A nanobody against bacterial UDP-N-acetylglucosamine pyrophosphorylase

Our target was a bacterial UDP-N-acetylglucosamine pyrophosphorylase, or possibly one domain of it, with this sequence: MYDNLKCKTLFNLDETIAKDIFNDVTFPWEVLPKIKDFIIELGKTLSLEEYSHPQEDIWIAKSATIAANASINGPCIIGKKTEVRPGAFIRGNAIVGEYCVVGNSTELKNVILFNNVQVPHYNYVGDSILGYKSHMGAGSITSNVKSDKSNVTIRYEGDLIETGLKKMGAILGNYVEVGCNSVMNPGTIIGSNTNVYPLSMIRGYIPKGSIYKKQGDIVEKRAD

Our starting binder was a nanobody of 118 residues: QVQLQESGGGLVQPGGSLRLSCAASGSISSNTFMGWYRQVPGKERELVATILSDGSTYFADSARGRFTISRGNAKNTVYLQMNNLKPEDTAVYYCWSVPAYNYADDTWGQGTQVTVSS

Co-folded model of the target and the binder:
């Protein structure tokens, strides 16, 4: 039953402070509507020895580095040792893990970034979940609304899976590398250990351990 | 190092008002939060209200509508005006400050007791 799309298959749940949002769901897109309220629940458990709590809906680890001109709106949690660089724009409903990079002119909205995720340059990440150590190359974005405004579907091995969501960007497994200036269409799911060439247009499911060269040209990575 | 000194705590009847003051000594950088937390014995400290250098204010749900927060003329003093006080507002109130660019540099006052009882 779509095992490659399940949370326990896609993610290393020990590499996120948000582990418990996944307890009552099978598929990762099911958590996207829950992120806002979950930030409040999780934030109340965080130690004021380790986290600053400057606003009711914002928790920022004391060990994080926040650039003077970054803009941070709640609800939001920013994890330990994460860098939020000049010009970053966190619009809200964002859970940013530990050791992440949220870079120059990167915009986040309604996201979960697992630990060690890098979105370092001119990225848009909306209604998306980025797994452990995934990386979006400069200028790559998650498109999160279909042109006809219909609910997002996931193209998986000949099937169209209904999400029930009008907004959904991308879901990246662990160690995914998305090449610069690539566009992930709504409902993109990329399995762990997959590399995507620069300037790619991506739609649907990309199997784990793949190289995505272009639409219709996906090859298996060699185990060297 | 910034040092914070609270004043204005005390005993008040339900429905009464108190005004807490927090004076900062030392240099306060631009883009700094100042504000108030409170702690009931046996519970964690909880946010009450904060004010940023640009005058923006933020309130916990429990305080919204009953409390106001403001800065003094020199911006080194912050006031918490507490109106329509209830017994559940009884707590130690701590002044708190942090630069928005370096959340590791937070500073806490010693706390002032507020007791709301008949």
């Amino acid at each position: 039953m779509y095992d490659n799309l399940k949370c326990k298959t896609l993610f290393n749940l020990d590499e996120t402070i948000a582990k418990d949002i996944f307890n009552d769901v099978t598929f990762p897109w099911e958590v996207l509507p829950k992120i806002k309220d979950f930030i409040i629940e999780l934030g109340k458990t965080l130690s004021l020895e380790e986290y600053s709590h400057p606003q009711e809906d914002i928790w920022i680890a004391k060990s994080a580095t926040i650039a003077a001109n970054a803009s941070i709106n709640g609800p939001c949690i920013i994890g330990k040792k994460t860098e939020v660089r000049p010009g970053a724009f966190i619009r809200g409903n964002a859970i940013v893990g530990e050791y992440c990079v949220v870079g120059n002119s990167t915009e986040l909205k309604n996201v979960i970034l697992f630990n060690n995720v890098q979105v370092p340059h001119y990225n848009y990440v909306g209604d998306s979940i980025l797994g452990y150590k995934s990386h979006m190359g400069a200028g790559s974005i998650t498109s999160n609304v279909k042109s006809d405004k219909s609910n997002v579907t996931i193209r998986y091995e000949g099937d169209l899976i209904e999400t029930g969501l009008k907004k959904m960007g991308a879901i990246l497994g662990n160690y995914v590398e998305v090449g610069c200036n690539s566009v992930m269409n709504p409902g993109t799911i990329i399995g762990s250990n997959t590399n995507v060439y620069p300037l790619s247009m991506i739609r649907g499911y990309i199997p784990k351990g793949s190289i995505y060269k272009k639409q219709g040209d996906i090859v298996e990575k060699r185990a060297d | 190092q910034v040092q914070l000194q609270e004043s204005g705590g005390g005993l008040v009847q339900p429905g009464g008002s108190l005004r807490l003051s927090c004076a900062a000594s030392g240099s306060i950088s631009s883009n700094t939060f100042m504000g108030w937390y409170r702690q009931v014995p046996g519970k964690e400290r909880e946010l009450v209200a904060t004010i940023l250098s640009d005058g923006s204010t933020y309130f916990a749900d429990s305080a919204r509508g009953r409390f106001t927060i403001s800065r003094g003329n020199a911006k080194n003093t912050v006031y918490l005006q507490m109106n329509n006080l209830k017994p559940e507002d009884t707590a130690v109130y701590y002044c708190w400050s942090v630069p928005a660019y370096n959340y590791a540099d937070d500073t806490w006052g010693q706390g002032t007791q507020v007791t709301v009882s008949s």

Residues are numbered sequentially along each chain, with no antibody numbering scheme. Every structure and outcome here was computed, and none has been checked by experiment.

The site was mostly loop. It took in the target's L48, a run from S52 through H53, P54 and Q55 to E56, and then K62 and I66, with I60 contributed by a strand.

In the starting model, the binder's F33 in CDR1 lay against target P54 and Q55. From CDR2, T50 hydrogen bonded to the backbone of P54, and Y58 rested on Q55. The framework took part too: Y37 touched target L48 and hydrogen bonded to the backbone of H53, L47 met H53 and Q55, and D61 sat near the similarly charged E56. In CDR3, W96 covered target P54, Y101 reached A68, Y103 nestled among S52, P54, I60 and I66, and A104 and D106 both met K62.

A script chose the changes, and each design was built on and compared with the best so far, which I'll call the incumbent.

We begin with T32V/A104L/D106G. Introduce these together and what you got was a steep decline in predicted binding, with no reliable placement on the target. The binder's T32, in CDR1, had made no steady contact, but A104 had leaned on target K62 and D106 had formed a salt bridge with it. Glycine cannot pair with a lysine's charge, and leucine needs more room than alanine. Either could have mattered, and this design alone could not separate the three changes. We kept the starting binder.

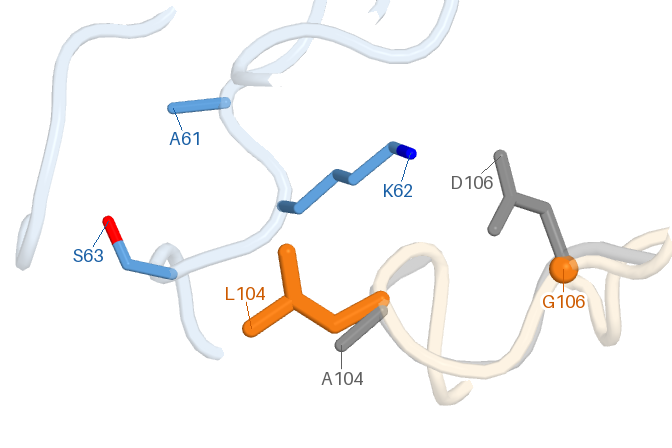
A104L and D106G laid onto the earlier pose near target A61, K62 and S63, with old side chains in gray, new ones in orange and target residues in blue. Each close-up shows one of several predicted models, with close polar atoms joined by dashes; some don't hold up in repeat predictions, and the text doesn't count them.

Adding Y58L to the binder was predicted to make binding much weaker, and the model could no longer settle on a pose. The tyrosine in CDR2 had offered target Q55 a broad, flat ring. Leucine is shorter, branched and without a polar tip, so it was probably a poor partner for the glutamine.

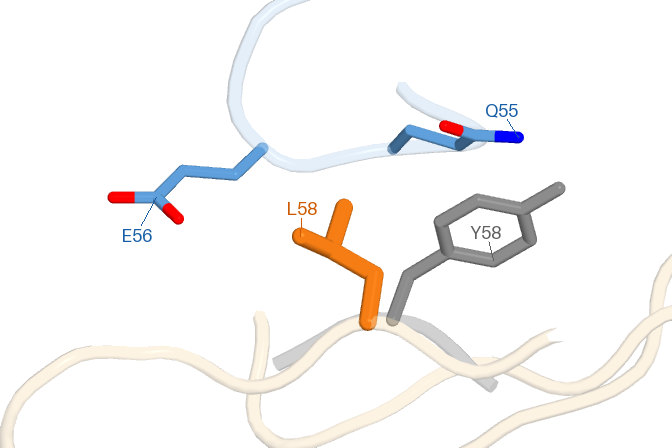
Y58L in the binder, with target Q55 and E56.

In the I28L/S56D/Y101G variant, predicted recognition of the target was better. Neither binder position 28 in CDR1 nor 56 in CDR2 made steady contact, before or after. In CDR3, Y101 had rested on target A68, whereas the glycine only grazed I66. Giving up a contact does not explain a gain, though glycine may have let the loop settle more comfortably. No single change could take the credit, and all three went forward in the new incumbent.

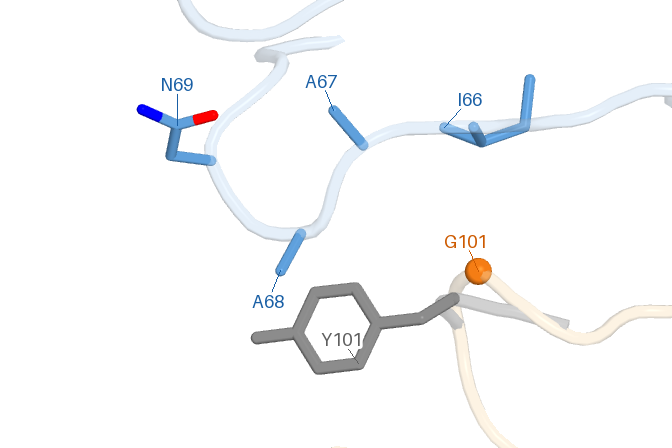
Y101G in the binder, beside target I66, A67, A68 and N69.

Introduce T50K and the result was a large drop in expected binding, with no trustworthy pose. The binder's small threonine had hydrogen bonded to the backbone of target P54. Lysine can donate hydrogen bonds too, but its long, charged side chain probably could not fit where the chains came so close. The incumbent kept T50.

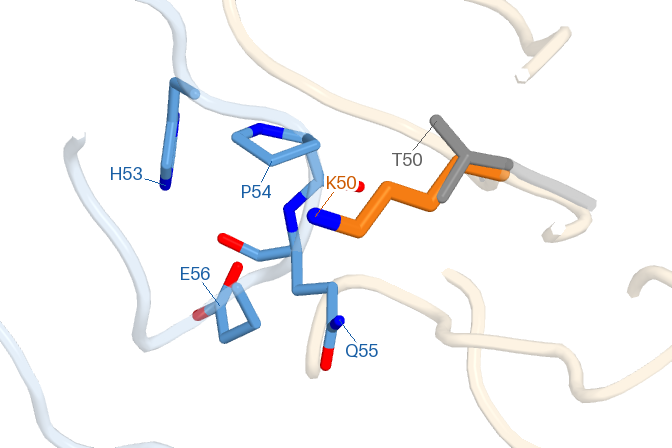
T50K laid onto the earlier pose, with target H53, P54, Q55 and E56.

Putting Y103F into CDR3 was expected to make binding weaker. The phenylalanine still lay among target S52, P54, I60 and I66, just as the tyrosine had, but elsewhere the binder's F33 lost touch with Q55. Only a hydroxyl had gone, and no hydrogen bond had been seen for it, so the local contacts do not explain the decline. Perhaps the binder sat a little differently without it. The change was dropped.

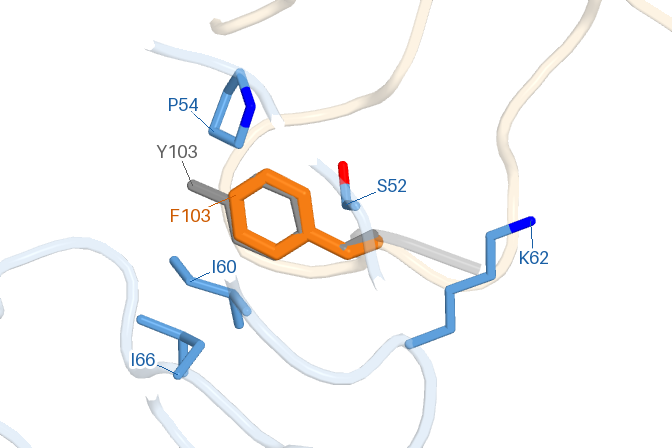
Y103F in the binder, among target S52, P54, I60, K62 and I66.

With Y103R at the same position, modelled recognition was far poorer, and no dependable complex emerged. The target's proline and isoleucines made this a largely nonpolar patch, well suited to a ring. Arginine brought a flexible chain and a positive charge close to target K62, and both were plausible liabilities.

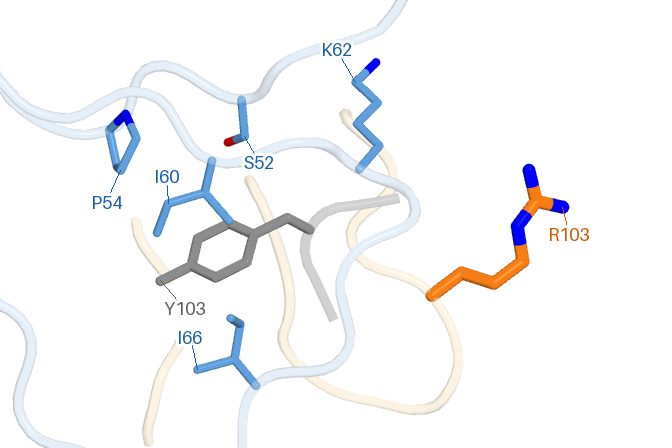
Y103R laid onto the earlier pose, with target S52, P54, I60, K62 and I66.

Introduce Y103L instead and you again got a sharp fall in predicted binding, with the binder's position left uncertain. Leucine is nonpolar and uncharged, so a greasy side chain was apparently not enough. Spanning the target from S52 and P54 across to I60 and I66 seemed to need the reach and flat face of an aromatic ring.

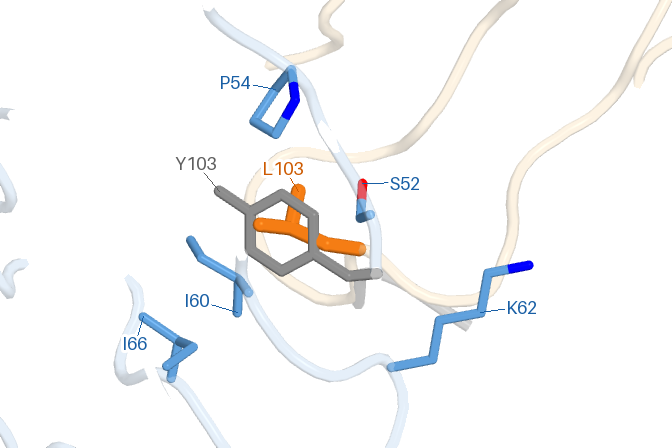
Y103L laid onto the earlier pose, facing target S52, P54, I60, K62 and I66.

Adding D106G by itself was predicted to make binding much weaker, and it left no convincing pose. This removed the CDR3 carboxylate that had paired with target K62, and it may also have loosened the loop. The same change could therefore have been enough to account for our first design's result, which tells us little about T32V or A104L. The aspartate stayed.

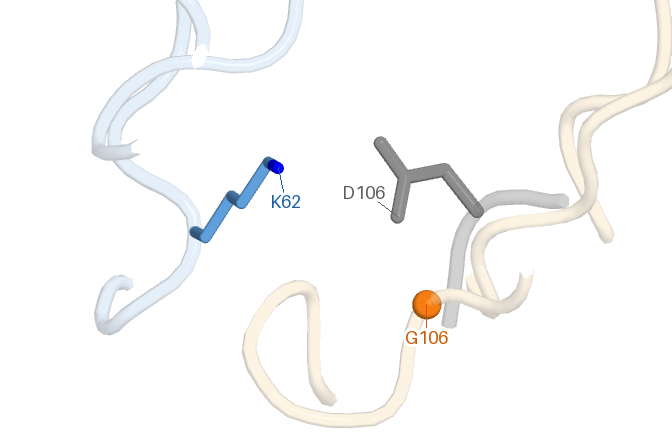
D106G in the binder, opposite target K62.

In the F33L variant, computed recognition was far poorer, and the binder found no clear resting place. The CDR1 phenylalanine had covered target P54 and Q55. Aromatic faces pack well against proline rings, and leucine presumably could not supply the same surface.

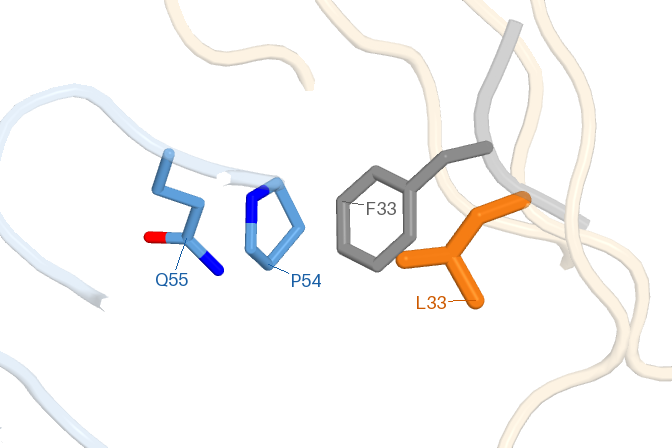
F33L in the binder, with target P54 and Q55.

Introduce F33L/T50I/Y58F together and the prediction was another large decline, again without a reliable pose. Beyond losing the ring at binder position 33, this design removed the T50 hydroxyl, ending that side chain's ability to bond to the backbone of target P54, and took the hydroxyl off the Y58 ring beside Q55. Since F33L had done comparable damage alone, we cannot judge the other two separately. None was kept.

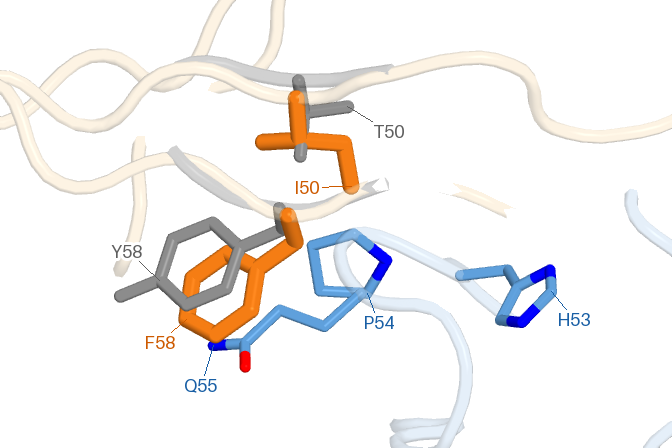
Y58F and T50I laid onto the earlier pose, near target H53, P54 and Q55.

Adding Y103K was expected to make binding far weaker, and the model could not place the binder with any assurance. Like arginine, lysine replaced the ring over target P54, I60 and I66 with a flexible, positively charged chain. Given the leucine result, losing the ring may have been sufficient, whatever the charge added.

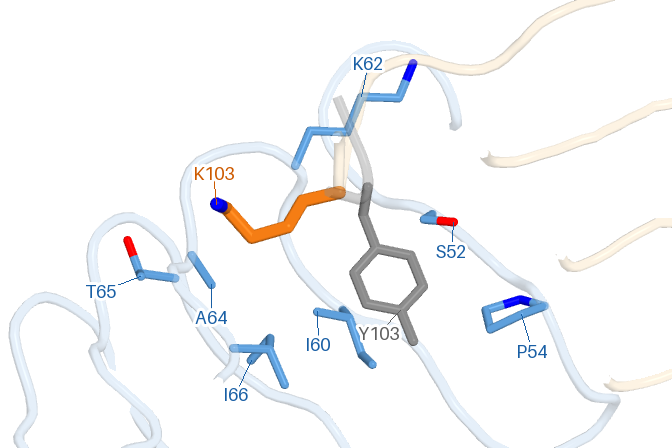
Y103K laid onto the earlier pose, with target residues including S52, P54, I60, K62 and I66.

In the F33I variant, predicted recognition was poorer, although this time a pose survived. The isoleucine only brushed target P54 and no longer reached Q55. The binder's Y58 gained a hydrogen bond to Q55, but that apparently did not make up for the missing ring. The contacts do not say why isoleucine was less disruptive than leucine. The incumbent stood.

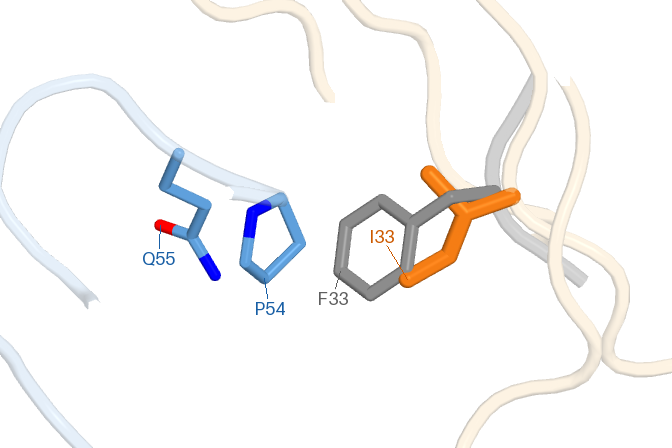
F33I in the binder, next to target P54 and Q55.

Introduce F33Y and what you got was an improvement in predicted binding. Tyrosine preserved the packing against target P54 and Q55 and added a hydrogen bond to Q55. A glutamine amide can both donate and accept hydrogen bonds, so it is a natural partner for a hydroxyl. The likely lesson is that this position rewarded a ring with a polar tip. This design became the incumbent.

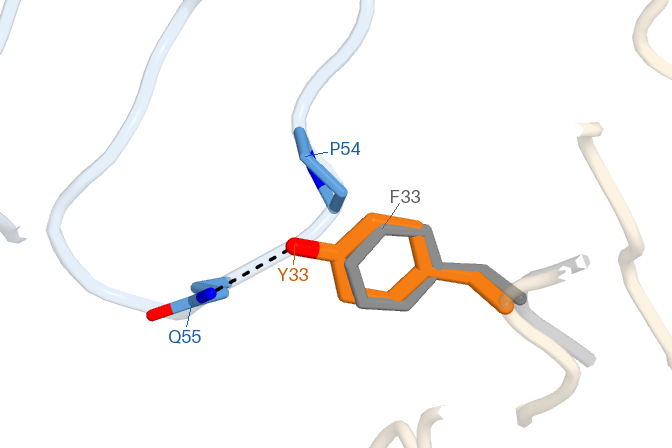
F33Y in the binder, against target P54 and Q55.

Adding Y58G was predicted to make binding much weaker. The binder shifted to a different pose, in which the glycine only skimmed target D148 and S150, and Y33 lost its hydrogen bond to Q55. Taken with Y58L, this suggested that the CDR2 ring resting on Q55 helped hold the whole binder in position. We kept Y58.

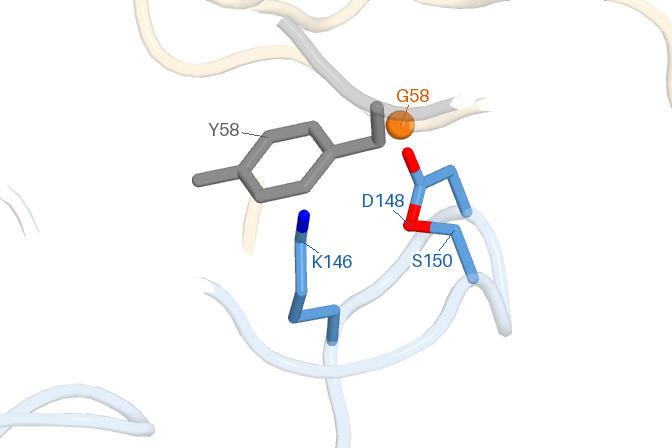
Y58G, with the old binder laid onto the new pose near target K146, D148 and S150.

In the D54N variant, modelled recognition of the target was better. This is the binder's position 54, in CDR2, and it made no steady target contact as either aspartate or asparagine. Nearby, the binder's Y58 gained a hydrogen bond to target Q55. Removing a negative charge while keeping much the same shape may have adjusted the loop, but any such effect was indirect. The change was carried into the new incumbent.

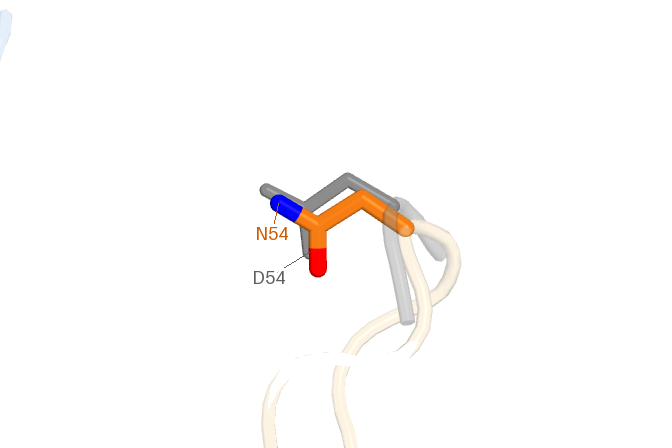
D54N in the binder, with no target residue close enough to be drawn.

Introduce A104E and you got essentially no shift in predicted binding. The CDR3 alanine had packed against target K62, while the glutamate made only glancing contact. You might have expected a salt bridge, but none appeared, perhaps because the binder's D106 already served that lysine. The incumbent kept its alanine.

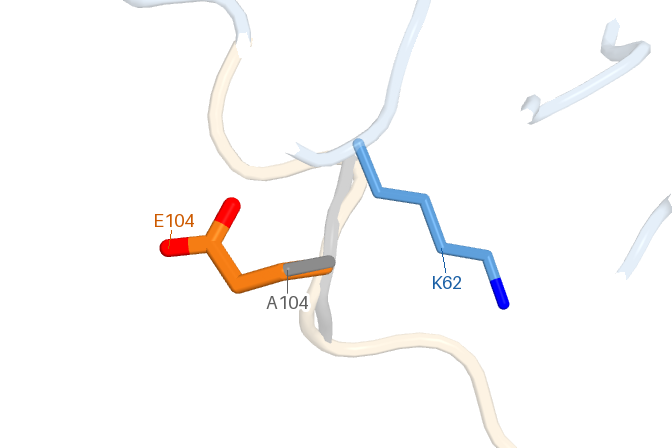
A104E in the binder, beside target K62.

Putting Y33F into the incumbent, which restored the original residue, was expected to make binding far weaker. The ring still lay on target P54 but lost both its packing and its hydrogen bond with Q55. The binder's Y58 also lost its bond to Q55, and its D61 came close to the negatively charged target E56. In this background, the hydroxyl seemed to support an arrangement extending well beyond its own bond, and Y33 stayed.

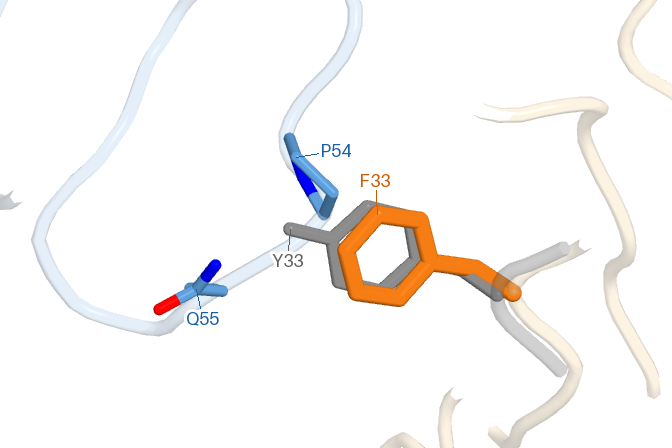
Y33F in the binder, with target P54 and Q55.

The best design overall was therefore I28L/F33Y/D54N/S56D/Y101G, predicted to bind far better than the start, with a confidently modelled interface. Its sequence was: QVQLQESGGGLVQPGGSLRLSCAASGSLSSNTYMGWYRQVPGKERELVATILSNGDTYFADSARGRFTISRGNAKNTVYLQMNNLKPEDTAVYYCWSVPAGNYADDTWGQGTQVTVSS

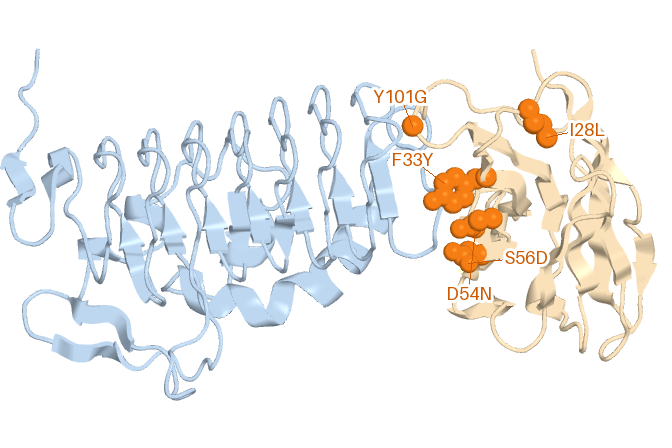
The whole final complex, with the target in pale blue, the binder in pale orange and the side chains that differ from the start as orange spheres.

So what did this target want? The predictions favored aromatic rings around its P54 and Q55. Tyrosine did best at binder position 33, packing on both and hydrogen bonding to Q55, and Y58 packed on and bonded to the same glutamine. Position 103 needed a ring across target S52, P54, I60 and I66, with tyrosine preferred to phenylalanine. The predictions also favored the small, polar T50 against the backbone of P54, and the acidic D106 paired with K62.

Binder residues that were never varied completed the modelled interface: W96 on target P54, Y37 and W108 on L48, Y37 bonded to the backbone of H53, and L47 against H53 and E56. Target E56 also took a hydrogen bond from the backbone of F59 and a salt bridge from R64. Away from direct contact, asparagine was favored over aspartate at binder position 54, while 104 accepted alanine or glutamate and 101 could do without its ring, at least alongside I28L and S56D.

The predictions argued against aliphatic replacements for the rings at binder positions 33, 58 and 103, against glycine at 58 or 106, and against long, positively charged side chains at 50 or 103. They also favored keeping the hydroxyls on Y33 and Y103, small as those groups are.